# An antibody Fv against an ankyrin repeat protein

The target is an ankyrin repeat domain-containing protein from Actinomycetes, possibly a single domain of it. Its site spans several helices and neighbouring loops.

Target sequence: MNSDLSPTHSAVELGNLVELHRLLLAGADVHEEHDGLTLLHAAVDAEIDSHTQTGKPLHVDATALLLAHGADPQRKSGGGSGVSAHHMAFVSGHWLACALFEAWTARSQSGS

Starting heavy and light chains: VH: EVQLQQSGAELVRPGALVKLSCKASGFKSTRYKEHWVKQRPEQGLEWIGRIRLRVGRIIYDPKFQGKASITADTSSNTAYLQLSSLTSEDTAVYYCARFDHGTFKFSPDYWGQGTSVTVSS VL: DIQMTQSPASLSVSVGETVTITCRASENIYLNLAWYQQKQGKSPQLLVYAADSLADGVPSRFSGSGSGTQYSLKINSLQSEDFGNYYCQHLDAFYRITFGGGTKLEIK

Predicted starting complex, target first:
């Protein structure tokens, strides 16, 4: 029980983008929290962890897919008591996710 | 209810190897990052490294590369710190720690009770 | 690498006094700063996180403040149970923890 992640959170944690995409198209809740994290928080966390541990370039493939399915970079973790995924990306030095969130938000506000 | 329970004190000789354990209970998942911290007598806190339990990724402070080895057994919810080639500089209390992932406080707020390691000839 | 310089290294004060401990970072750490209390023979206990947020159960006589590179922990109306060691802590972009050198708070 404590070791089980939901299918969407498991897909994000393991970097299985094919499975994440399939689940979201099948109607999975893009706002789902698990252990107080939204999918977007989980994606940002996994991306920066992979970069720092392996030295591979930062990437935003999971975060971009989640945005396209309606994830909100301003939604706070911990049921509202935590921080947004945008804030988490900023303090963690995930500059590429920050750039994506800023561009995404600006485009949404300027023209719907 | 949430606990990090560490293994008992160790008295060992120089050059030996010791493996310390940290068993977690009451936590809801294995997604937590677990940190190890060293404190020599009358000294400050030194970060050794951390492990991302679910995927097994590890980062060490460069000062502990080759000295420390962090591992975990998720089936028993236990993390380990192995110290090799012990010297008097390794005499210290060693702590394991986790932070609350859901509130994302950017700091550990669950700490084990510490394990004392004494290296003496 | 970000370096944390904590001061003073030690402080001898009486019960009832107000004390301030400071921590200076080598670059902007964007409020990502915590404070710990450690009593002799015990593990560290989180007092403040995110520069100014009190951890659960911490008395209101403790407060954190600061921004940019300079942060402070203030203890109003010092109690006998407040003597011990204090550490600042930063978590960097690589999820590495850096501690300040510590402040020993002793009874005068």
């Amino acid at each position: 029980m404590n070791s089980d992640l939901s299918p969407t959170h498991s897909a994000v944690e393991l970097g299985n983008l094919v499975e994440l995409h399939r689940l979201l198209l099948a109607g999975a809740d893009v706002h789902e929290e698990h252990d107080g994290l939204t999918l977007l928080h989980a994606a940002v966390d996994a991306e920066i962890d992979s970069h720092t541990q392996t030295g591979k370039p930062l990437h935003v493939d999971a975060t971009a897919l989640l945005l396209a399915h309606g994830a909100d970079p301003q939604r706070k973790s911990g049921g509202g008591s935590g921080v947004s995924a945008h804030h988490m990306a900023f303090v963690s030095g995930h500059w590429l996710a920050c750039a994506l969130f800023e561009a995404w938000t600006a485009r949404s506000q300027s023209g719907s | 209810e949430v606990q990090l329970q560490q293994s008992g004190a160790e008295l060992v000789r120089p050059g030996a190897l010791v493996k310390l354990s940290c068993k977690a209970s009451g936590f809801k998942s294995t997604r937590y990052k677990e940190h190890w911290v060293k404190q020599r007598p009358e000294q400050g806190l030194e970060w050794i490294g951390r492990i991302r339990l679910r995927v097994g990724r590890i980062i060490y402070d460069p000062k502990f590369q080759g000295k420390a080895s962090i591992t975990a057994d998720t089936s028993s919810n236990t993390a380990y710190l192995q110290l090799s080639s012990l010297t008097s500089e390794d005499t210290a209390v060693y702590y394991c720690a986790r932070f609350d992932h859901g509130t994302f406080k950017f700091s550990p707020d669950y700490w084990g009770q510490g394990t004392s390691v004494t290296v003496s000839s | 690498d970000i370096q944390m310089t904590q001061s003073p290294a030690s402080l001898s004060v009486s019960v009832g006094e107000t004390v301030t401990i400071t921590c200076r970072a080598s670059e902007n750490i964007y409020l990502n700063l915590a404070w710990y209390q450690q009593k002799q023979g015990k593990s560290p206990q989180l007092l403040v996180y995110a520069a100014d947020s009190l951890a659960d159960g911490v008395p209101s006589r403790f407060s954190g403040s600061g921004s940019g590179t300079q942060y402070s922990l203030k203890i109003n109306s010092l109690q006998s149970e407040d003597f011990g060691n204090y550490y600042c802590q930063h978590l960097d972009a690589f999820y590495r923890i850096t501690f300040g050198g510590g402040t020993k708070l002793e009874i005068k």

Numbering runs sequentially along each chain. Every structure and binding effect here, however plausible, is a prediction and has not been measured. Each mutant is compared with the parent sequence, the best design so far.

## Heavy and light loops at the site

Heavy G102L, in CDR-H3, leaves predicted affinity about level. The starting antibody has no reliable placement on the target, while the mutant rests Leu102 against target Asp35 and Gly36. That contact brings no clear benefit, and the mutation is set aside.

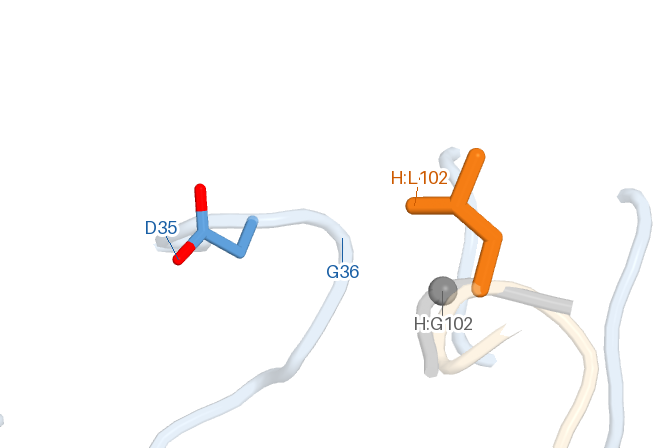
Heavy G102L beside target Asp35 and Gly36, with the old side chain gray, the new one orange and target residues blue. In every panel, a dashed line is a polar contact in that particular model; only those that persist from model to model count as bonds in the text.

Heavy R52N + I59E, in CDR-H2, ranks worse. The pair removes a positive charge and adds a negative one, but neither parent nor mutant docks convincingly, so contacts cannot explain the decline.

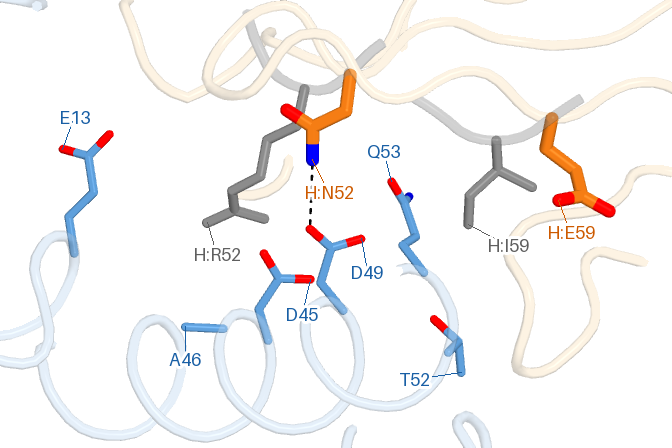
Heavy R52N + I59E with target Glu13, Asp45 and Asp49.

With light F94G, in CDR-L3, predicted affinity rises. The antibody now takes a defined position, with Gly94 grazing target Ile48, Thr52 and Ser92. Removing the bulky ring probably lets the loop approach. This mutant becomes the parent sequence.

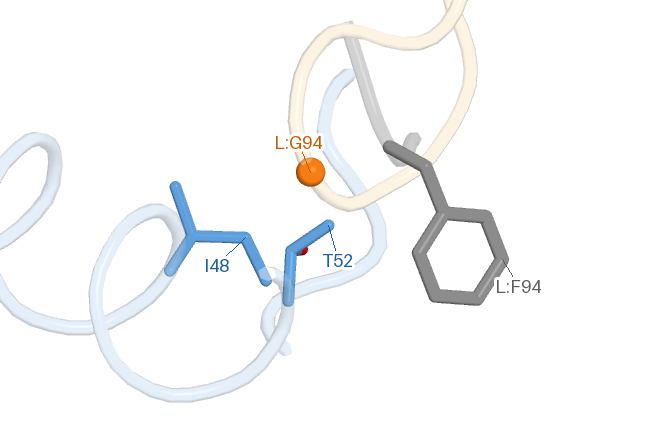
Light F94G near target Ile48 and Thr52.

Next door, light A93M ranks about the same and is not kept. Alanine only brushes target Thr52, Ser92 and Gly93, whereas methionine packs against Thr52, Leu58 and Gly93. Heavy Ile59 loses its own packing on Thr52, which may cancel the gain.

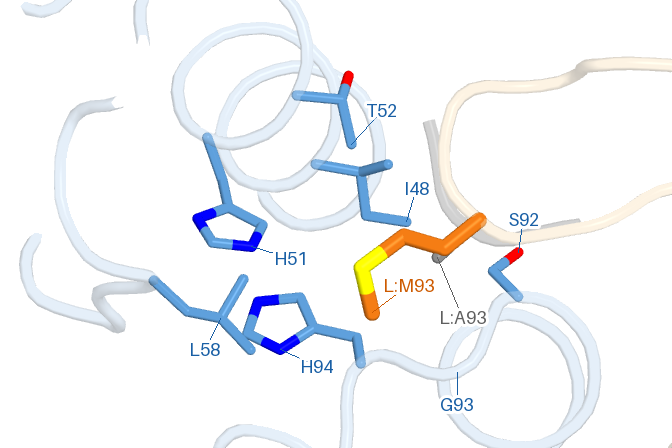
Light A93M with target Thr52, Leu58 and Gly93.

Computed binding holds steady with light Y30N, in CDR-L1. Both side chains lie against target Phe90, so an aromatic ring seems unnecessary here. Tyrosine stays for now.

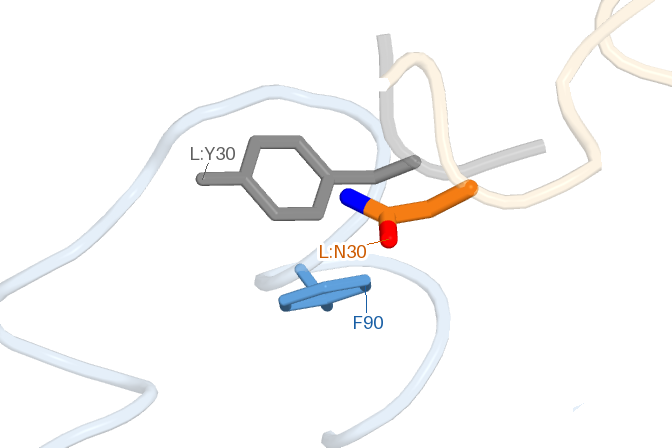
Light Y30N beside target Phe90.

## CDR-H2 and its surroundings

Heavy R52W + light G94S is expected to hurt badly. In the parent, heavy Arg52 forms salt bridges with target Glu13 and Asp45 and packs against Asp45, Ala46 and Asp49, while light Gly94 makes only glancing contact. The mutant cannot be placed reliably. Putting a large, neutral ring among carboxylates is the likelier cause, though this pair cannot prove it.

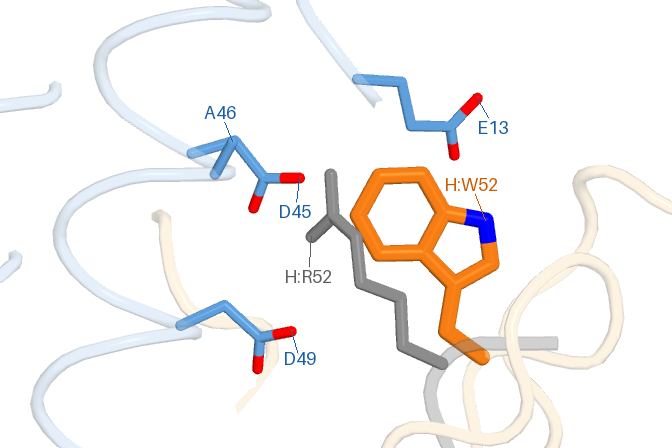
Heavy R52W among target Glu13, Asp45, Ala46 and Asp49.

Heavy I58T + light D92L ranks better and becomes the parent sequence. Heavy position 58 goes from brushing target Gln53 to hydrogen bonding with it through the backbone. Light Asp92 has no stable partner, but leucine finds target Val91, a natural nonpolar match. As the antibody shifts, heavy Val55 reaches Leu14 and light Tyr95 trades Asp45 for Ser92. Either mutation could be responsible.

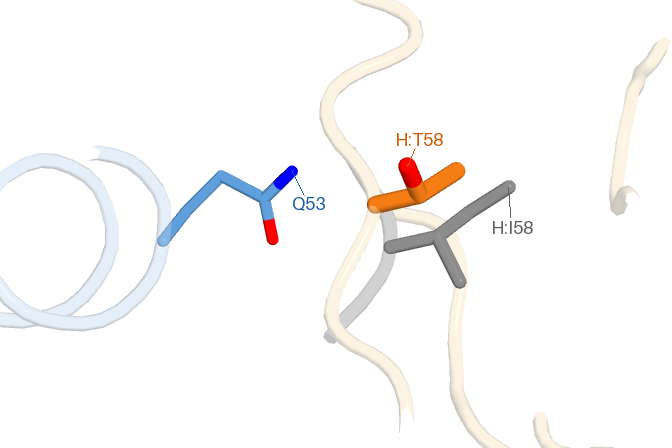
Heavy I58T next to target Gln53.

Predicted affinity falls sharply with heavy R52S + R57F. Arg52 pairs with target Glu13, Asp45 and Asp49, and Arg57 pairs with Asp49 while lying along Ser50 and Gln53. With both replaced, no dependable pose remains, suggesting that this acidic patch needs positive partners.

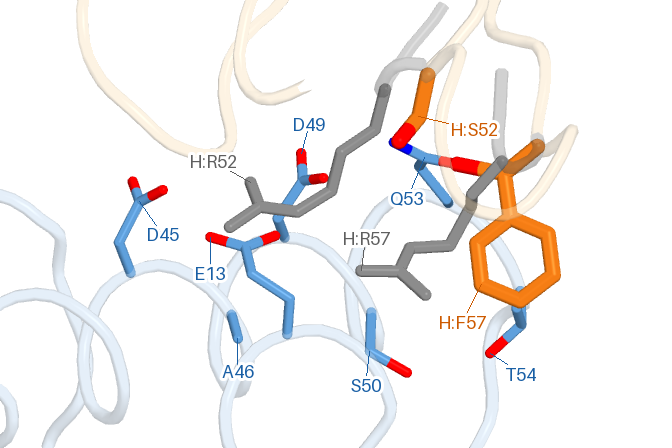
Heavy R52S + R57F with target Glu13, Asp45, Asp49 and Gln53.

Computed binding goes down with heavy R54L + F106P. Arg54 forms a salt bridge with target Asp4, hydrogen bonds to Ser10 and packs against Leu5 and Glu13. Leucine offers only packing, on Glu13 and Leu14. In CDR-H3, proline gives up the faint contact of Phe106 with Asp35 and Leu37. The lost polar bonds are a plausible cause, although proline may also constrain its loop.

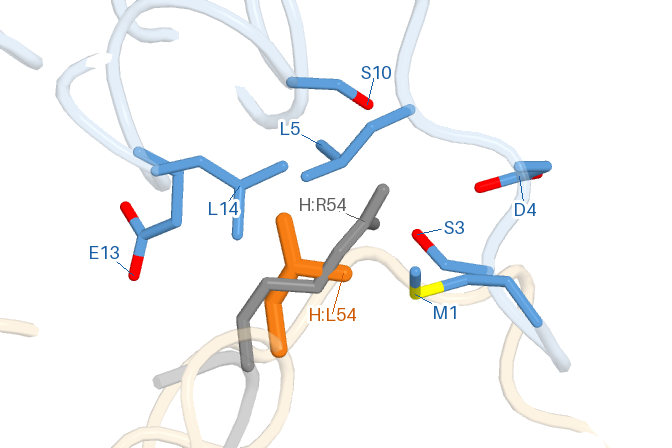
Heavy R54L with target Asp4, Ser10, Glu13 and Leu14.

## CDR-H1 and CDR-H3

Heavy S29M, in CDR-H1, leaves the ranking essentially unchanged and is dropped. Serine skims target Ser3 to Leu5, His34 and Asp35, while methionine has no lasting contact. In the shifted pose, heavy Lys28 gains a salt bridge to Asp35, but Arg52 loses Asp49 and Arg54 loses Asp4, apparently an even exchange.

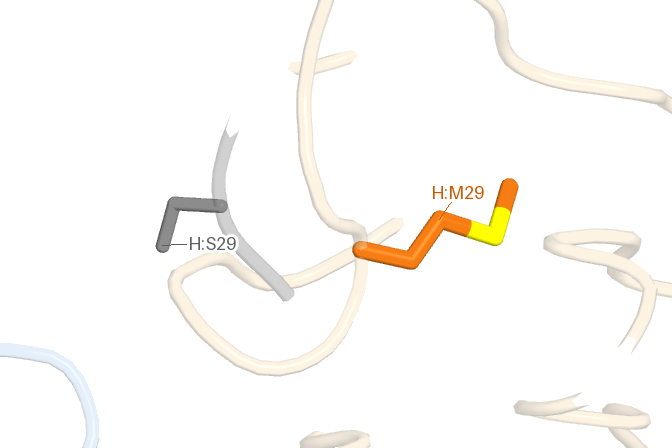
Heavy S29M, with the old binder laid onto the new pose and no target residue near enough to draw.

Heavy R54S + F104E ranks far worse. The pair removes both the Arg54 network around target Asp4 and Ser10 and the packing of Phe104 against Leu37, Ser77 and Met88. The mutant has no trustworthy pose, and the blame cannot be divided.

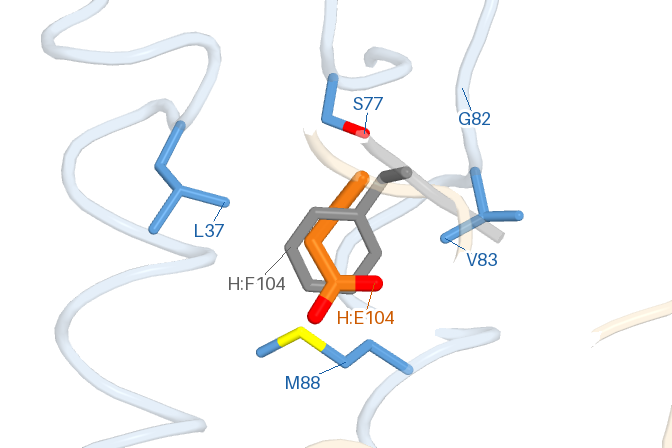
Heavy F104E with target Leu37, Ser77 and Met88.

With heavy H101F + G102L + light N32Q, computed binding goes up, and all three mutations are carried forward. None of the old residues holds a steady contact. Now heavy Phe101 packs against target Leu37, Asp45 and Met88, and Leu102 joins it on Leu37, while light Gln32 remains unengaged. The pose moves: heavy Thr30 hydrogen bonds to Asp35, Lys33 pairs with Asp49, and Arg52 keeps only Glu13. Covering nonpolar surface probably helps. Since G102L alone makes little difference in the starting antibody, any benefit from it seems to depend on context.

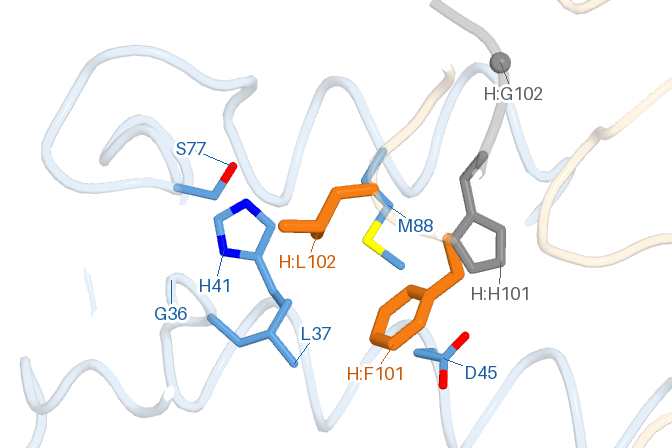
Heavy H101F + G102L with target Leu37, Asp45 and Met88, the old binder laid onto the new pose.

Predicted affinity hardly moves with heavy T30L + R52K, so the parent stands. Leucine loses the hydrogen bonds of Thr30 to target Asp35 and merely grazes Asn2 and Asp35. Lys52 preserves the salt bridge to Glu13 and adds Asp45. Elsewhere, heavy Arg54 switches from Asp4 to Glu13, and Lys33 and Arg57 each lose an acidic partner. Gains and losses appear to balance.

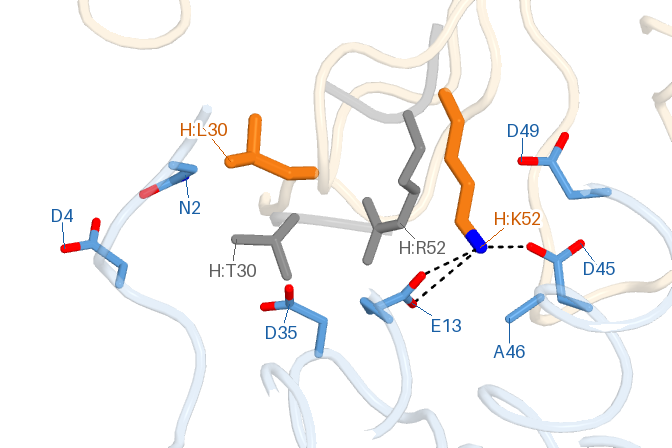
Heavy T30L + R52K with target Asn2, Glu13, Asp35 and Asp45.

## CDR-L3 and the wider interface

Light G94S, now alone, is expected neither to help nor to hurt. Serine retains the backbone hydrogen bond to target Thr52, adds hydrogen bonds to the Ser92 backbone and packs against Gly93. These extra contacts do not improve the ranking, so glycine stays. The tolerance of serine points toward R52W as the earlier problem, although the parent has since changed.

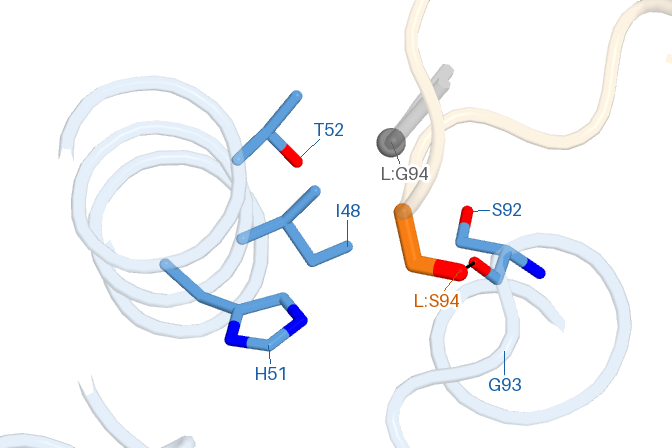
Light G94S with target Thr52, Ser92 and Gly93.

Heavy R52F + F104E + light Y30N ranks better and becomes the parent sequence. Heavy Phe52 gives up the salt bridge to target Glu13 and only brushes Glu13, Leu37 and Asp45. However, heavy Arg54 leaves Asp4 to pair with Glu13 and hydrogen bond to His9. Glu104 packs against His87, where Phe104 has no stable contact in this parent. Light Asn30 keeps Phe90 but loses Val91.

The contacts do not single out a cause for the gain. Arg52 seems dispensable once its neighbours cover the acidic patch, and F104E is acceptable in this setting, which keeps Arg54.

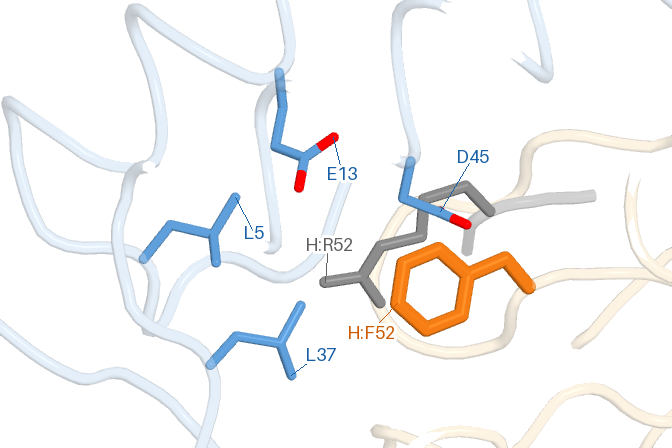
Heavy R52F with target Glu13, Leu37 and Asp45.

Predicted affinity falls with heavy K33D + F52E + F106I. Asp33 loses the salt bridge of lysine to target Asp45, and Glu52 places a negative charge close to Asp45 and Asp49. Ile106 keeps Val91 but not His87, while heavy Arg54 gains Asp45 but loses Leu5 and His9. Charge repulsion is a likely contributor, alongside the reduced packing.

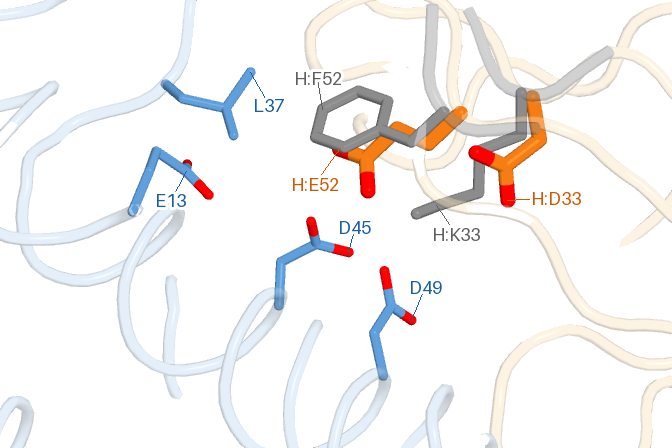
Heavy K33D + F52E with target Glu13, Asp45 and Asp49.

Heavy T30A + light Y95F is expected to help, and both mutations are kept. Heavy Ala30 forfeits hydrogen bonds to target Asn2 and Asp35, but Arg54 gains a salt bridge to Asp35. Light Phe95 extends its packing from Ser92 to Met88 and Val91, and heavy Leu102 gains His41 and a backbone hydrogen bond to Ser77. Losing the tyrosine hydroxyl may suit this nonpolar surface, though neither mutation is tested alone.

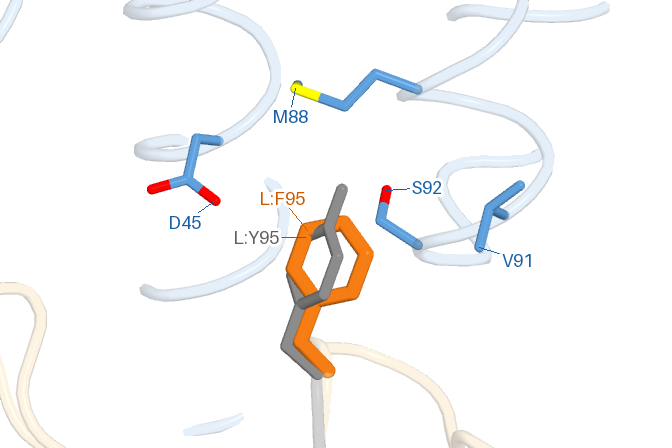
Light Y95F with target Met88, Val91 and Ser92.

## The interface as a whole

This last mutant is the best overall, ranking far better than the start, with a confidently predicted interface. It carries heavy T30A + R52F + I58T + H101F + G102L + F104E and light Y30N + N32Q + D92L + F94G + Y95F.

Final sequences: VH: EVQLQQSGAELVRPGALVKLSCKASGFKSARYKEHWVKQRPEQGLEWIGRIFLRVGRTIYDPKFQGKASITADTSSNTAYLQLSSLTSEDTAVYYCARFDFLTEKFSPDYWGQGTSVTVSS VL: DIQMTQSPASLSVSVGETVTITCRASENINLQLAWYQQKQGKSPQLLVYAADSLADGVPSRFSGSGSGTQYSLKINSLQSEDFGNYYCQHLLAGFRITFGGGTKLEIK

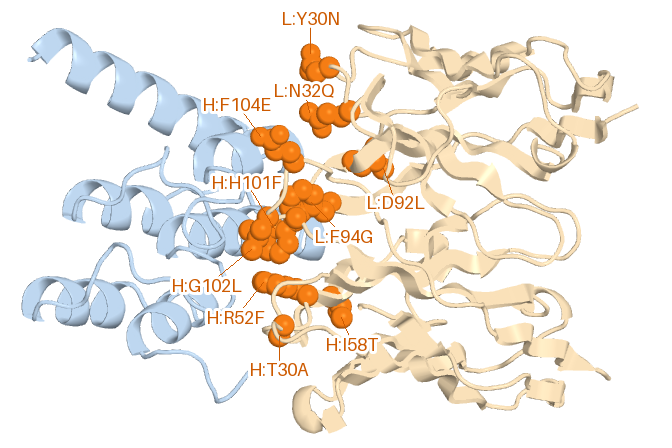
The final complex, with the target pale blue, the binder pale orange and side chains that differ from the start as orange spheres.

The predictions favor positive side chains facing the target's acidic residues. Heavy Lys33 pairs with Asp45 and Asp49, Arg50 with Asp49, Arg54 with Glu13 and Asp35, and Arg57 with Glu13, Asp45 and Asp49. Alongside them, heavy Thr58 and Ile59 hold the helix around Gln53.

They also favor aromatic or aliphatic side chains on the adjoining nonpolar surface. Heavy Phe101 and Leu102 cover target Leu37, Phe101 and light Phe95 share Met88, and Phe95 and heavy Phe106 share Val91. Light position 94 suits a small residue, glycine or serine, whose backbone can bond to Ser92.

Designs should avoid bulk at light 94, acidic residues facing Asp45 and Asp49, and removing heavy-chain positive charges unless a neighbour can take over. Most of these preferences come from combined mutations, so they describe the two surfaces more securely than any single position.